Mutations at the interface between a nanobody and a bacterial transcriptional regulator

The target is a helix-turn-helix transcriptional regulator from bacteria, a member of a protein class that typically binds DNA. The surface covered by the binder is largely greasy. Leu55, Val58, Phe59, Trp69 and Leu73 of the target form its hydrophobic centre, with Phe14 to one side. Polar groups border it: Gln7 and Gln10 on a helix, and Asn52 in a loop.

Target sequence: MSLSKQQSTQLKTFGAAVRRLRNAQNLTQERLAERVQLNPRTVQKIEAGDVNILLTTVFRIQKALGCRWEDLLG

The binder is a nanobody, numbered sequentially along the chain.

Starting nanobody sequence: QVQLQESGGGLVQAGGSLRLSCAASGYTVSSYVMGWYRQAPGKEREFVAAIFPKGFTLYADSVKGRFTISRDNAKNTVYLQMNSLKPEDTAVYYCAAIDDTPTGTTYWGQGTQVTVSS

Structure prediction before any mutation:
Amino acid sequence: MSLSKQQSTQLKTFGAAVRRLRNAQNLTQERLAERVQLNPRTVQKIEAGDVNILLTTVFRIQKALGCRWEDLLG
Amino acid sequence: QVQLQESGGGLVQAGGSLRLSCAASGYTVSSYVMGWYRQAPGKEREFVAAIFPKGFTLYADSVKGRFTISRDNAKNTVYLQMNSLKPEDTAVYYCAAIDDTPTGTTYWGQGTQVTVSS
Repeated sequence: MSLSKQQSTQLKTFGAAVRRLRNAQNLTQERLAERVQLNPRTVQKIEAGDVNILLTTVFRIQKALGCRWEDLLG
Repeated sequence: QVQLQESGGGLVQAGGSLRLSCAASGYTVSSYVMGWYRQAPGKEREFVAAIFPKGFTLYADSVKGRFTISRDNAKNTVYLQMNSLKPEDTAVYYCAAIDDTPTGTTYWGQGTQVTVSS
């Protein structure tokens, strides 16, 4: 697997985990975006694995969802 | 006690490569978020790359595609492979161990100088 494909797969896996954990808490993308100080379109792109993510954004999402790293990154 | 020791810095021509190492003691690198940051003179320290316990990696946009973070759990060491180096990559590079629990603390190495000449 090339480096680019590996990175894309990781972002899609991360995005799927965010969606799963968000849905488990009955949060909309808009509510999550509010908690992490992003616009809802950015949350959509994150959950789809369509955008690179800053480390601080990962930490904000982890804190907003109240999960452990194992839950989010797996 | 937690200690981080960077190595592998130096002077390199633009387009060249360097591999930085961060040897950890006092904790297991696979249990924490490990990262590389850099600080150029007169600038704030900035994020470069991170690797998470299960191997998830993140990169700053400015280094994506050129730098690769990796980990060797047997040696308790994190690496930063830096390819296609540019003068703007010149900085002191710091290894970091990030404990992102509510009471967690970031541990920093002393840093290693990377200088990229044009």

In the starting model, the second CDR loop supplies most of the contacts. The binder's Phe52 lies against the target's Leu55, Val58, Trp69 and Leu73, while its Phe56 meets Gln10, Phe14 and Leu73. Leu58 of the binder covers Ile53, Leu55 and Val58, and Thr57 hydrogen-bonds to Gln10. Structures and effects alike are computed, not measured, so whether any of these designs really binds is unknown. Each variant is compared with the template, the best design so far.

Variant 1. The mutation is leucine 58 to aspartate, in the second CDR loop. In the template, Leu58 packs against the target's Ile53, Leu55 and Val58. The modelled interface deteriorates, and the template keeps leucine. Asp58 has no reliably modelled position, so no new contacts can be described. A likely reason is that a negative charge is poorly suited to a hydrophobic surface.

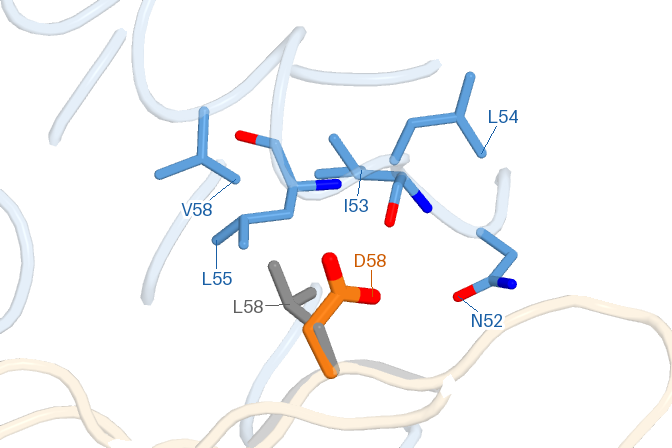
Leucine 58 to aspartate, laid onto the earlier design's pose, with the old side chain in gray, the new one in orange and the target's Asn52, Ile53, Leu54, Leu55 and Val58 in blue. Only one of the repeated predictions is pictured each time, with dashes for its possible hydrogen bonds; the description keeps to bonds found in a majority of the models.

Variant 2. Here the mutation is glycine 104 to leucine, in the third CDR loop. Glycine has no side chain beyond a hydrogen, and Gly104 makes no lasting contact with the target. The change is predicted to improve binding, and Leu104 enters the template. The new side chain rests on the target's Phe59, Lys63 and Trp69, although the binder's Leu58 gives up its contact with Val58. The gain probably reflects added hydrophobic surface beside two aromatic residues.

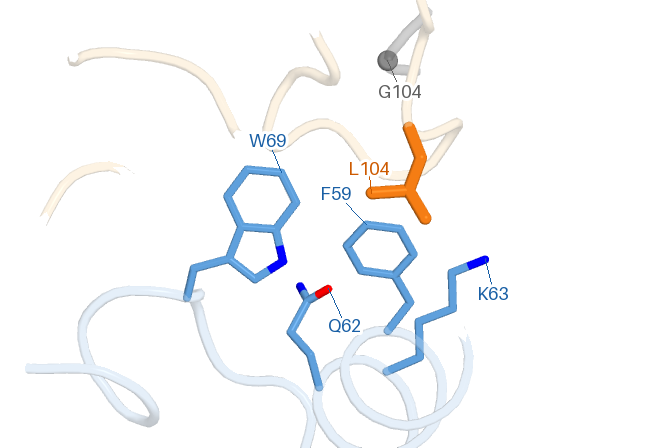
Glycine 104 to leucine, shown with the target's Phe59, Gln62, Lys63 and Trp69.

Variant 3. Three mutations come together: valine 33 to isoleucine, phenylalanine 52 to leucine and aspartate 100 to asparagine. In the template, Val33 and Asp100 both contact the target's Trp69, while Phe52 spans Leu55, Val58, Trp69 and Leu73. The modelled interface deteriorates sharply, and none of the three is kept. No dependable placement emerges for the new side chains. Loss of the aromatic ring at 52 may contribute, but this combination cannot show which mutation matters most.

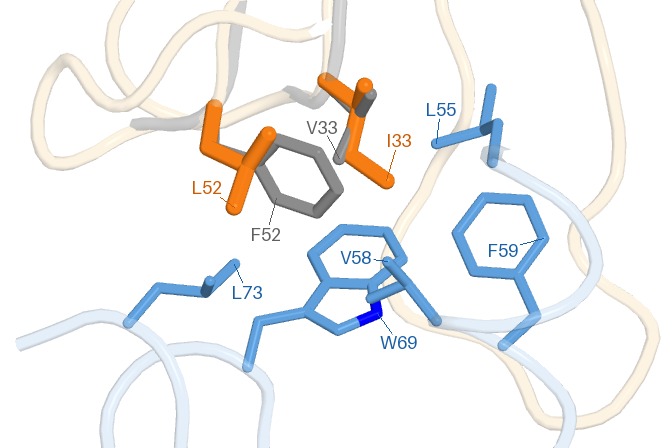
Phenylalanine 52 to leucine and valine 33 to isoleucine, laid onto the earlier design's pose, with the target's Leu55, Val58, Phe59, Trp69 and Leu73.

Variant 4. This variant combines leucine 58 to serine, tyrosine 59 to aspartate and leucine 104 to phenylalanine. Leu58 now touches the target's Leu55, Tyr59 has no steady contact, and Leu104 packs on Phe59, Lys63 and Trp69. Together the mutations are predicted to impair binding severely, and the template is unchanged. The model does not place the new residues with confidence. Putting polar serine where leucine met leucine is a plausible part of the problem, but the three effects cannot be separated.

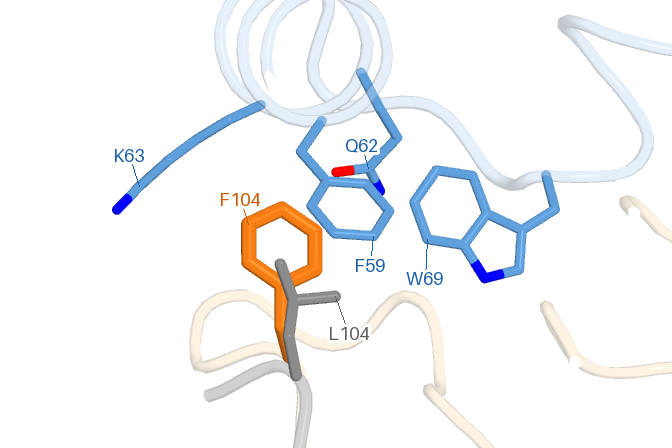
Leucine 104 to phenylalanine, shown with the target's Phe59, Gln62, Lys63 and Trp69.

Variant 5. The mutation is phenylalanine 56 to leucine, again in the second CDR loop. Phe56 packs against the target's Gln10, Leu11, Phe14 and Leu73. With leucine there, the modelled interface deteriorates, and phenylalanine stays. Leu56 has no trustworthy modelled contacts. Leucine remains hydrophobic, so the likely loss is the broad, flat surface of the aromatic ring.

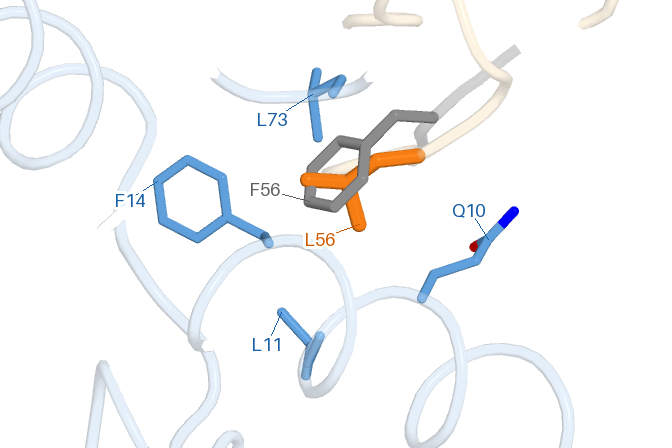
Phenylalanine 56 to leucine, shown with the target's Gln10, Leu11, Phe14 and Leu73.

Variant 6. Position 58 changes once more, this time from leucine to proline. The template's Leu58 packs on Leu55 of the target. Binding is predicted to be strongly impaired, and leucine is retained. Pro58 cannot be placed reliably. Proline is nonpolar too, but it is smaller than leucine and restricts the backbone, either of which could disturb this contact.

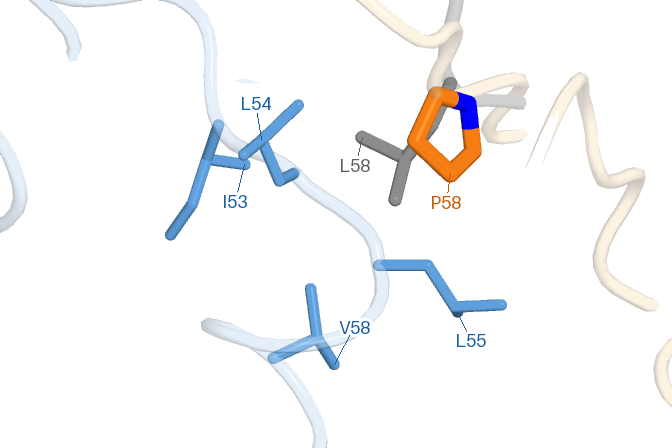
Leucine 58 to proline, shown with the target's Ile53, Leu54, Leu55 and Val58.

Variant 7. The mutation is threonine 57 to arginine. The backbone of Thr57 forms a hydrogen bond to the target's Gln10. The modelled interface is essentially unchanged, so the template keeps threonine. Arg57 makes the same backbone hydrogen bond. Since that bond does not depend on the side chain, it is reasonable that even a large, charged replacement has little effect.

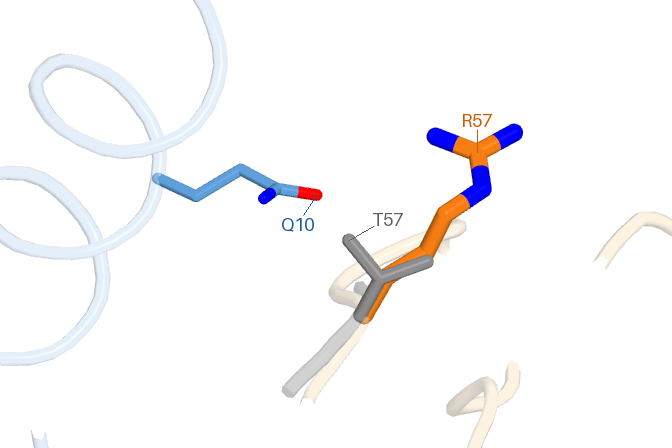
Threonine 57 to arginine, shown with the target's Gln10.

Variant 8. Lysine 54 becomes threonine. Lys54 only grazes the target's Glu70, Leu73 and Gly74, despite having a charge opposite to that of Glu70. The modelled interface improves, and Thr54 joins Leu104 in the template. Thr54 now packs on Leu73. Elsewhere in the binder, Phe52 gains Phe59, and the backbones of Gly65 and Phe67 hydrogen-bond to Gln7; in exchange, Val33 and Asp100 lose Trp69, and Phe47 loses Leu55. A short, uncharged side chain probably suits the neighbourhood of Leu73 better than a long, charged one.

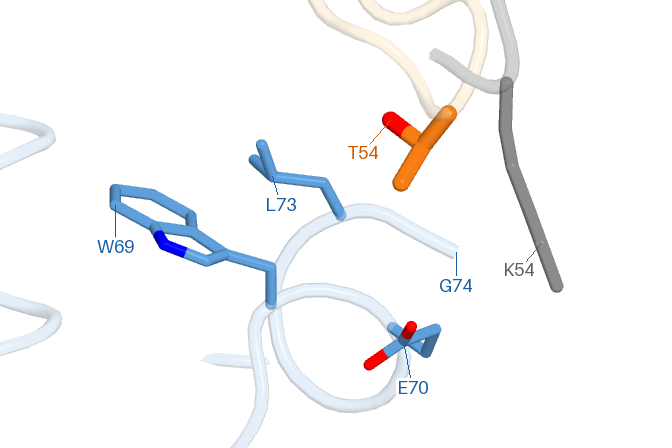
Lysine 54 to threonine, shown with the target's Trp69, Glu70, Leu73 and Gly74.

Variant 9. Three mutations are made at once: glycine 55 to methionine, phenylalanine 56 to tryptophan and threonine 106 to tyrosine. Gly55 barely reaches the target's Gln10, Phe56 packs on Gln10, Phe14 and Leu73, and Thr106 has no steady contact. The combination is predicted to improve binding by a large margin, and all three enter the template. Trp56 keeps the earlier packing, adds Val58, and hydrogen-bonds to both the backbone and the side chain of Gln10. Met55 makes no steady contact, and Tyr106 only skims Thr56. Elsewhere, Phe47 regains Leu55 and Asp61 packs on Asn52, while Thr57 loses one hydrogen bond to Gln10. Tryptophan's larger, partly polar ring system offers a plausible explanation, though the combination alone does not prove it.

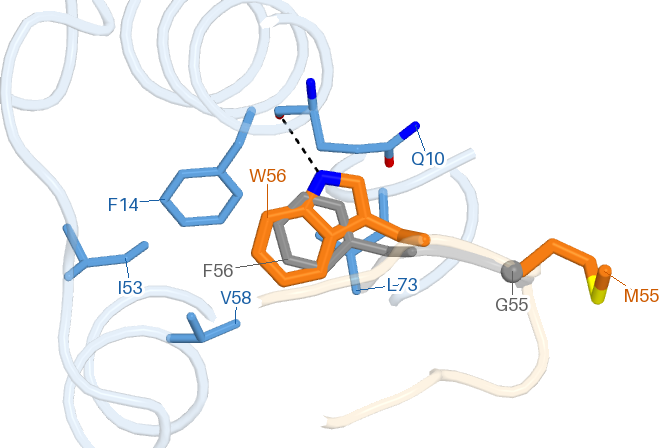
Phenylalanine 56 to tryptophan and glycine 55 to methionine, shown with the target's Gln10, Phe14, Ile53, Val58 and Leu73.

Variant 10. The mutation is valine 33 to tyrosine, in the first CDR loop. Val33 packs on the target's Phe59. The modelled interface deteriorates sharply, and valine stays. Tyr33 has no confident placement. Tyrosine is much bulkier than valine, so lack of room is a likely cause.

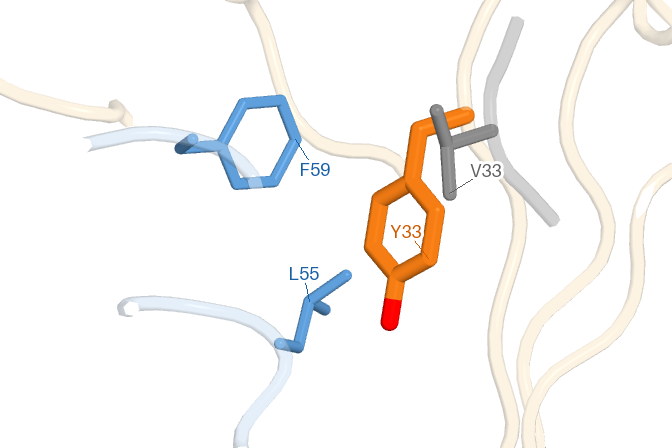
Valine 33 to tyrosine, shown with the target's Leu55 and Phe59.

Variant 11. Tryptophan 56 is returned to phenylalanine, while Met55 and Tyr106 remain. Trp56 packs on the target's Gln10, Phe14, Val58 and Leu73 and makes two hydrogen bonds to Gln10. Binding is predicted to be strongly impaired, so the template retains tryptophan. Phe56 still packs on Gln10, Phe14 and Leu73, but the contact with Val58 and both hydrogen bonds disappear. Thr57 regains a hydrogen bond to Gln10, and Asp61 no longer packs on Asn52. This single change isolates a large predicted benefit of Trp56 in the present template, probably because phenylalanine is smaller and cannot form side-chain hydrogen bonds.

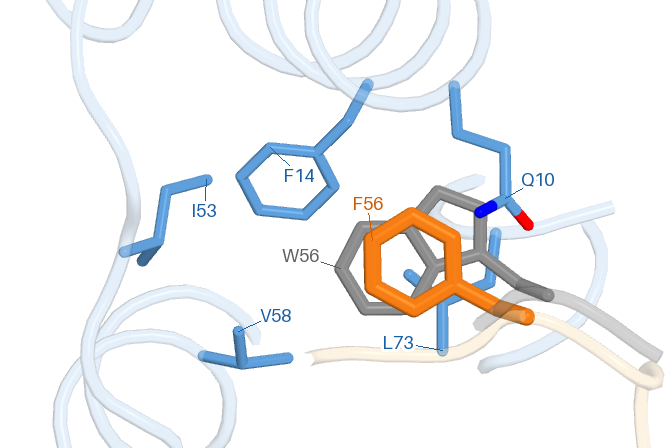
Tryptophan 56 to phenylalanine, shown with the target's Gln10, Phe14, Ile53, Val58 and Leu73.

Variant 12. Leucine 58, which packs on the target's Leu55, is replaced by isoleucine. The modelled interface worsens greatly, and leucine is kept. Ile58 itself touches both Ile53 and Leu55, so direct contact at this position is not lost. The damage appears nearby: Trp56 loses both hydrogen bonds to Gln10, and Thr54 shifts from Leu73 to Glu70. Leucine and isoleucine are equally greasy and equal in size, which points to side-chain shape as the likely difference.

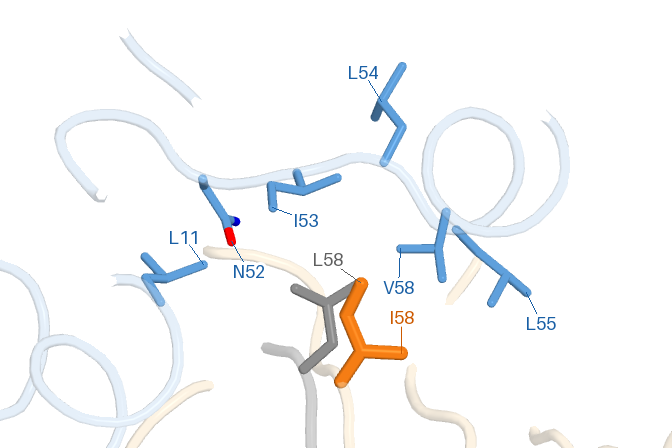
Leucine 58 to isoleucine, shown with the target's Leu11, Asn52, Ile53, Leu54, Leu55 and Val58.

Variant 13. The mutations are phenylalanine 52 to tyrosine, threonine 54 to asparagine and leucine 58 to serine. In the template, Phe52 packs on the target's Leu55, Val58, Phe59, Trp69 and Leu73; Thr54 also meets Leu73, and Leu58 meets Leu55. The combination is predicted to impair binding severely, and none of it is adopted. No reliable contacts are modelled for the new residues. All three replacements bring polar groups to a mostly hydrophobic area, a likely shared weakness, but their separate contributions remain unknown.

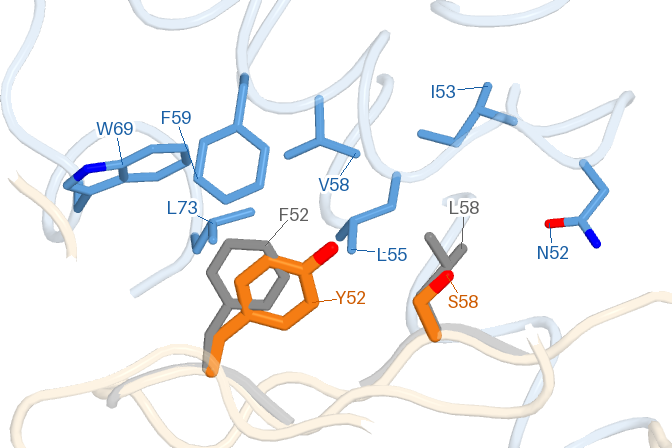
Phenylalanine 52 to tyrosine and leucine 58 to serine, laid onto the earlier design's pose, with the target's Asn52, Ile53, Leu55, Val58, Phe59, Trp69 and Leu73.

Variant 14. Phenylalanine 52 alone is changed to isoleucine. The original ring reaches the same five target residues: Leu55, Val58, Phe59, Trp69 and Leu73. The modelled interface deteriorates sharply, leaving phenylalanine in place. Ile52 has no dependable position. As isoleucine is also hydrophobic, the missing aromatic ring is the likeliest explanation.

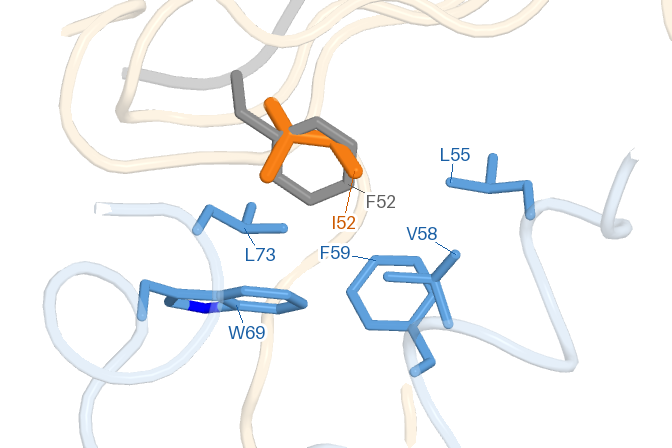
Phenylalanine 52 to isoleucine, shown with the target's Leu55, Val58, Phe59, Trp69 and Leu73.

Variant 15. This variant joins phenylalanine 52 to isoleucine with leucine 58 to isoleucine and leucine 104 to valine. Phe52 covers its five target residues, Leu58 packs on Leu55, and Leu104 packs on Phe59. Binding is predicted to be much poorer, and the template does not change. None of the replacements is placed confidently. The first two mutations are each strongly unfavourable alone in the model, which is enough to expect a poor result; the effect of Val104 stays unresolved.

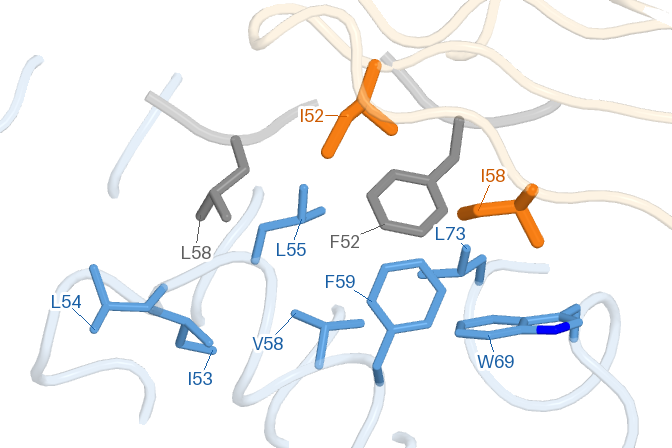
Phenylalanine 52 to isoleucine and leucine 58 to isoleucine, shown with the target's Ile53, Leu54, Leu55, Val58, Phe59, Trp69 and Leu73.

Variant 16. Threonine 54, which packs on the target's Leu73, is changed to serine. The modelled interface stays about the same, and the template keeps threonine. Ser54 also packs on Leu73. Both side chains are small and uncharged, which probably explains why they are nearly interchangeable.

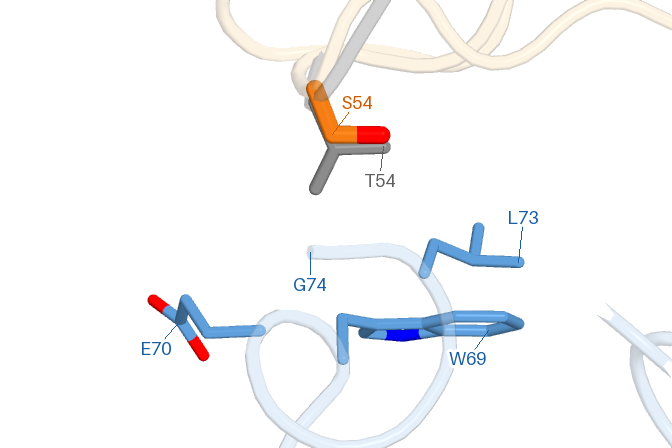
Threonine 54 to serine, shown with the target's Trp69, Glu70, Leu73 and Gly74.

Variant 17. Phenylalanine 52 is changed to methionine. The template's ring contacts the target's Leu55, Val58, Phe59, Trp69 and Leu73. The mutation is predicted to impair binding severely, and phenylalanine remains. Met52 has no confidently modelled contacts. Methionine is hydrophobic and fairly long, but its flexible chain is probably a poor substitute for a rigid ring.

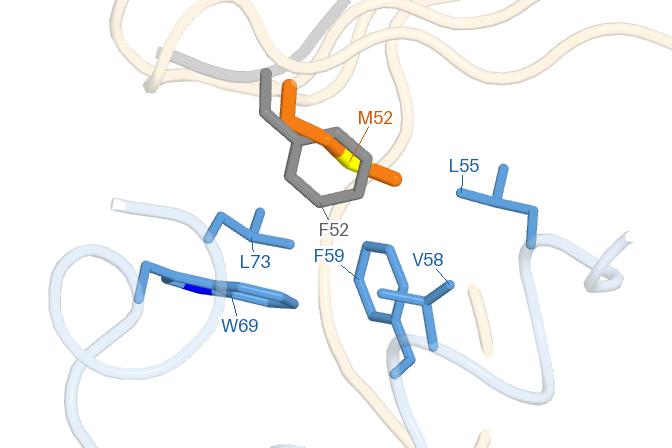
Phenylalanine 52 to methionine, shown with the target's Leu55, Val58, Phe59, Trp69 and Leu73.

The best design overall is the template established by variant 9. It differs from the starting nanobody by Thr54, Met55, Trp56, Leu104 and Tyr106, and its modelled interface is much improved over the start.

Final nanobody sequence: QVQLQESGGGLVQAGGSLRLSCAASGYTVSSYVMGWYRQAPGKEREFVAAIFPTMWTLYADSVKGRFTISRDNAKNTVYLQMNSLKPEDTAVYYCAAIDDTPTLTYYWGQGTQVTVSS

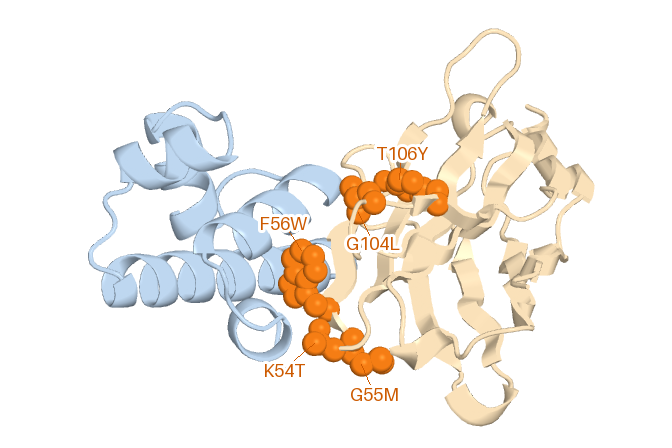
The whole final complex, with the target in pale blue, the binder in pale orange and the side chains that differ from the start as orange spheres.

What this target wants from a binder, as far as the predictions show, is a closely fitted hydrophobic core with a few polar contacts at its edge. Binder position 52 carries much of that core, and the predictions favor phenylalanine: isoleucine and methionine are each much worse alone, while leucine and tyrosine appear only in unfavourable combinations. Position 58 favors leucine. Aspartate, proline and even isoleucine are predicted to be harmful there, so greasiness alone is not enough.

Position 56 favors tryptophan, which joins packing against Phe14, Val58 and Leu73 of the target with hydrogen bonds to Gln10. Position 54 favors a small, uncharged side chain, with threonine and serine nearly equal. At position 104, leucine is preferred to glycine, but phenylalanine and valine are not tested alone. Position 33 favors compact valine over bulky tyrosine; isoleucine is seen only in a combination. Position 57 contributes through its backbone, and its side chain appears tolerant, at least in the template where arginine was tried.

Some questions remain open. The separate effects of Met55 and Tyr106 are unknown, and their modelled contacts are slight or absent. Asparagine at 100 and aspartate at 59 also occur only alongside other changes. Overall, the predictions advise against placing charge at position 58, removing the ring at 52 or 56, or assuming that one hydrophobic side chain can stand in for another.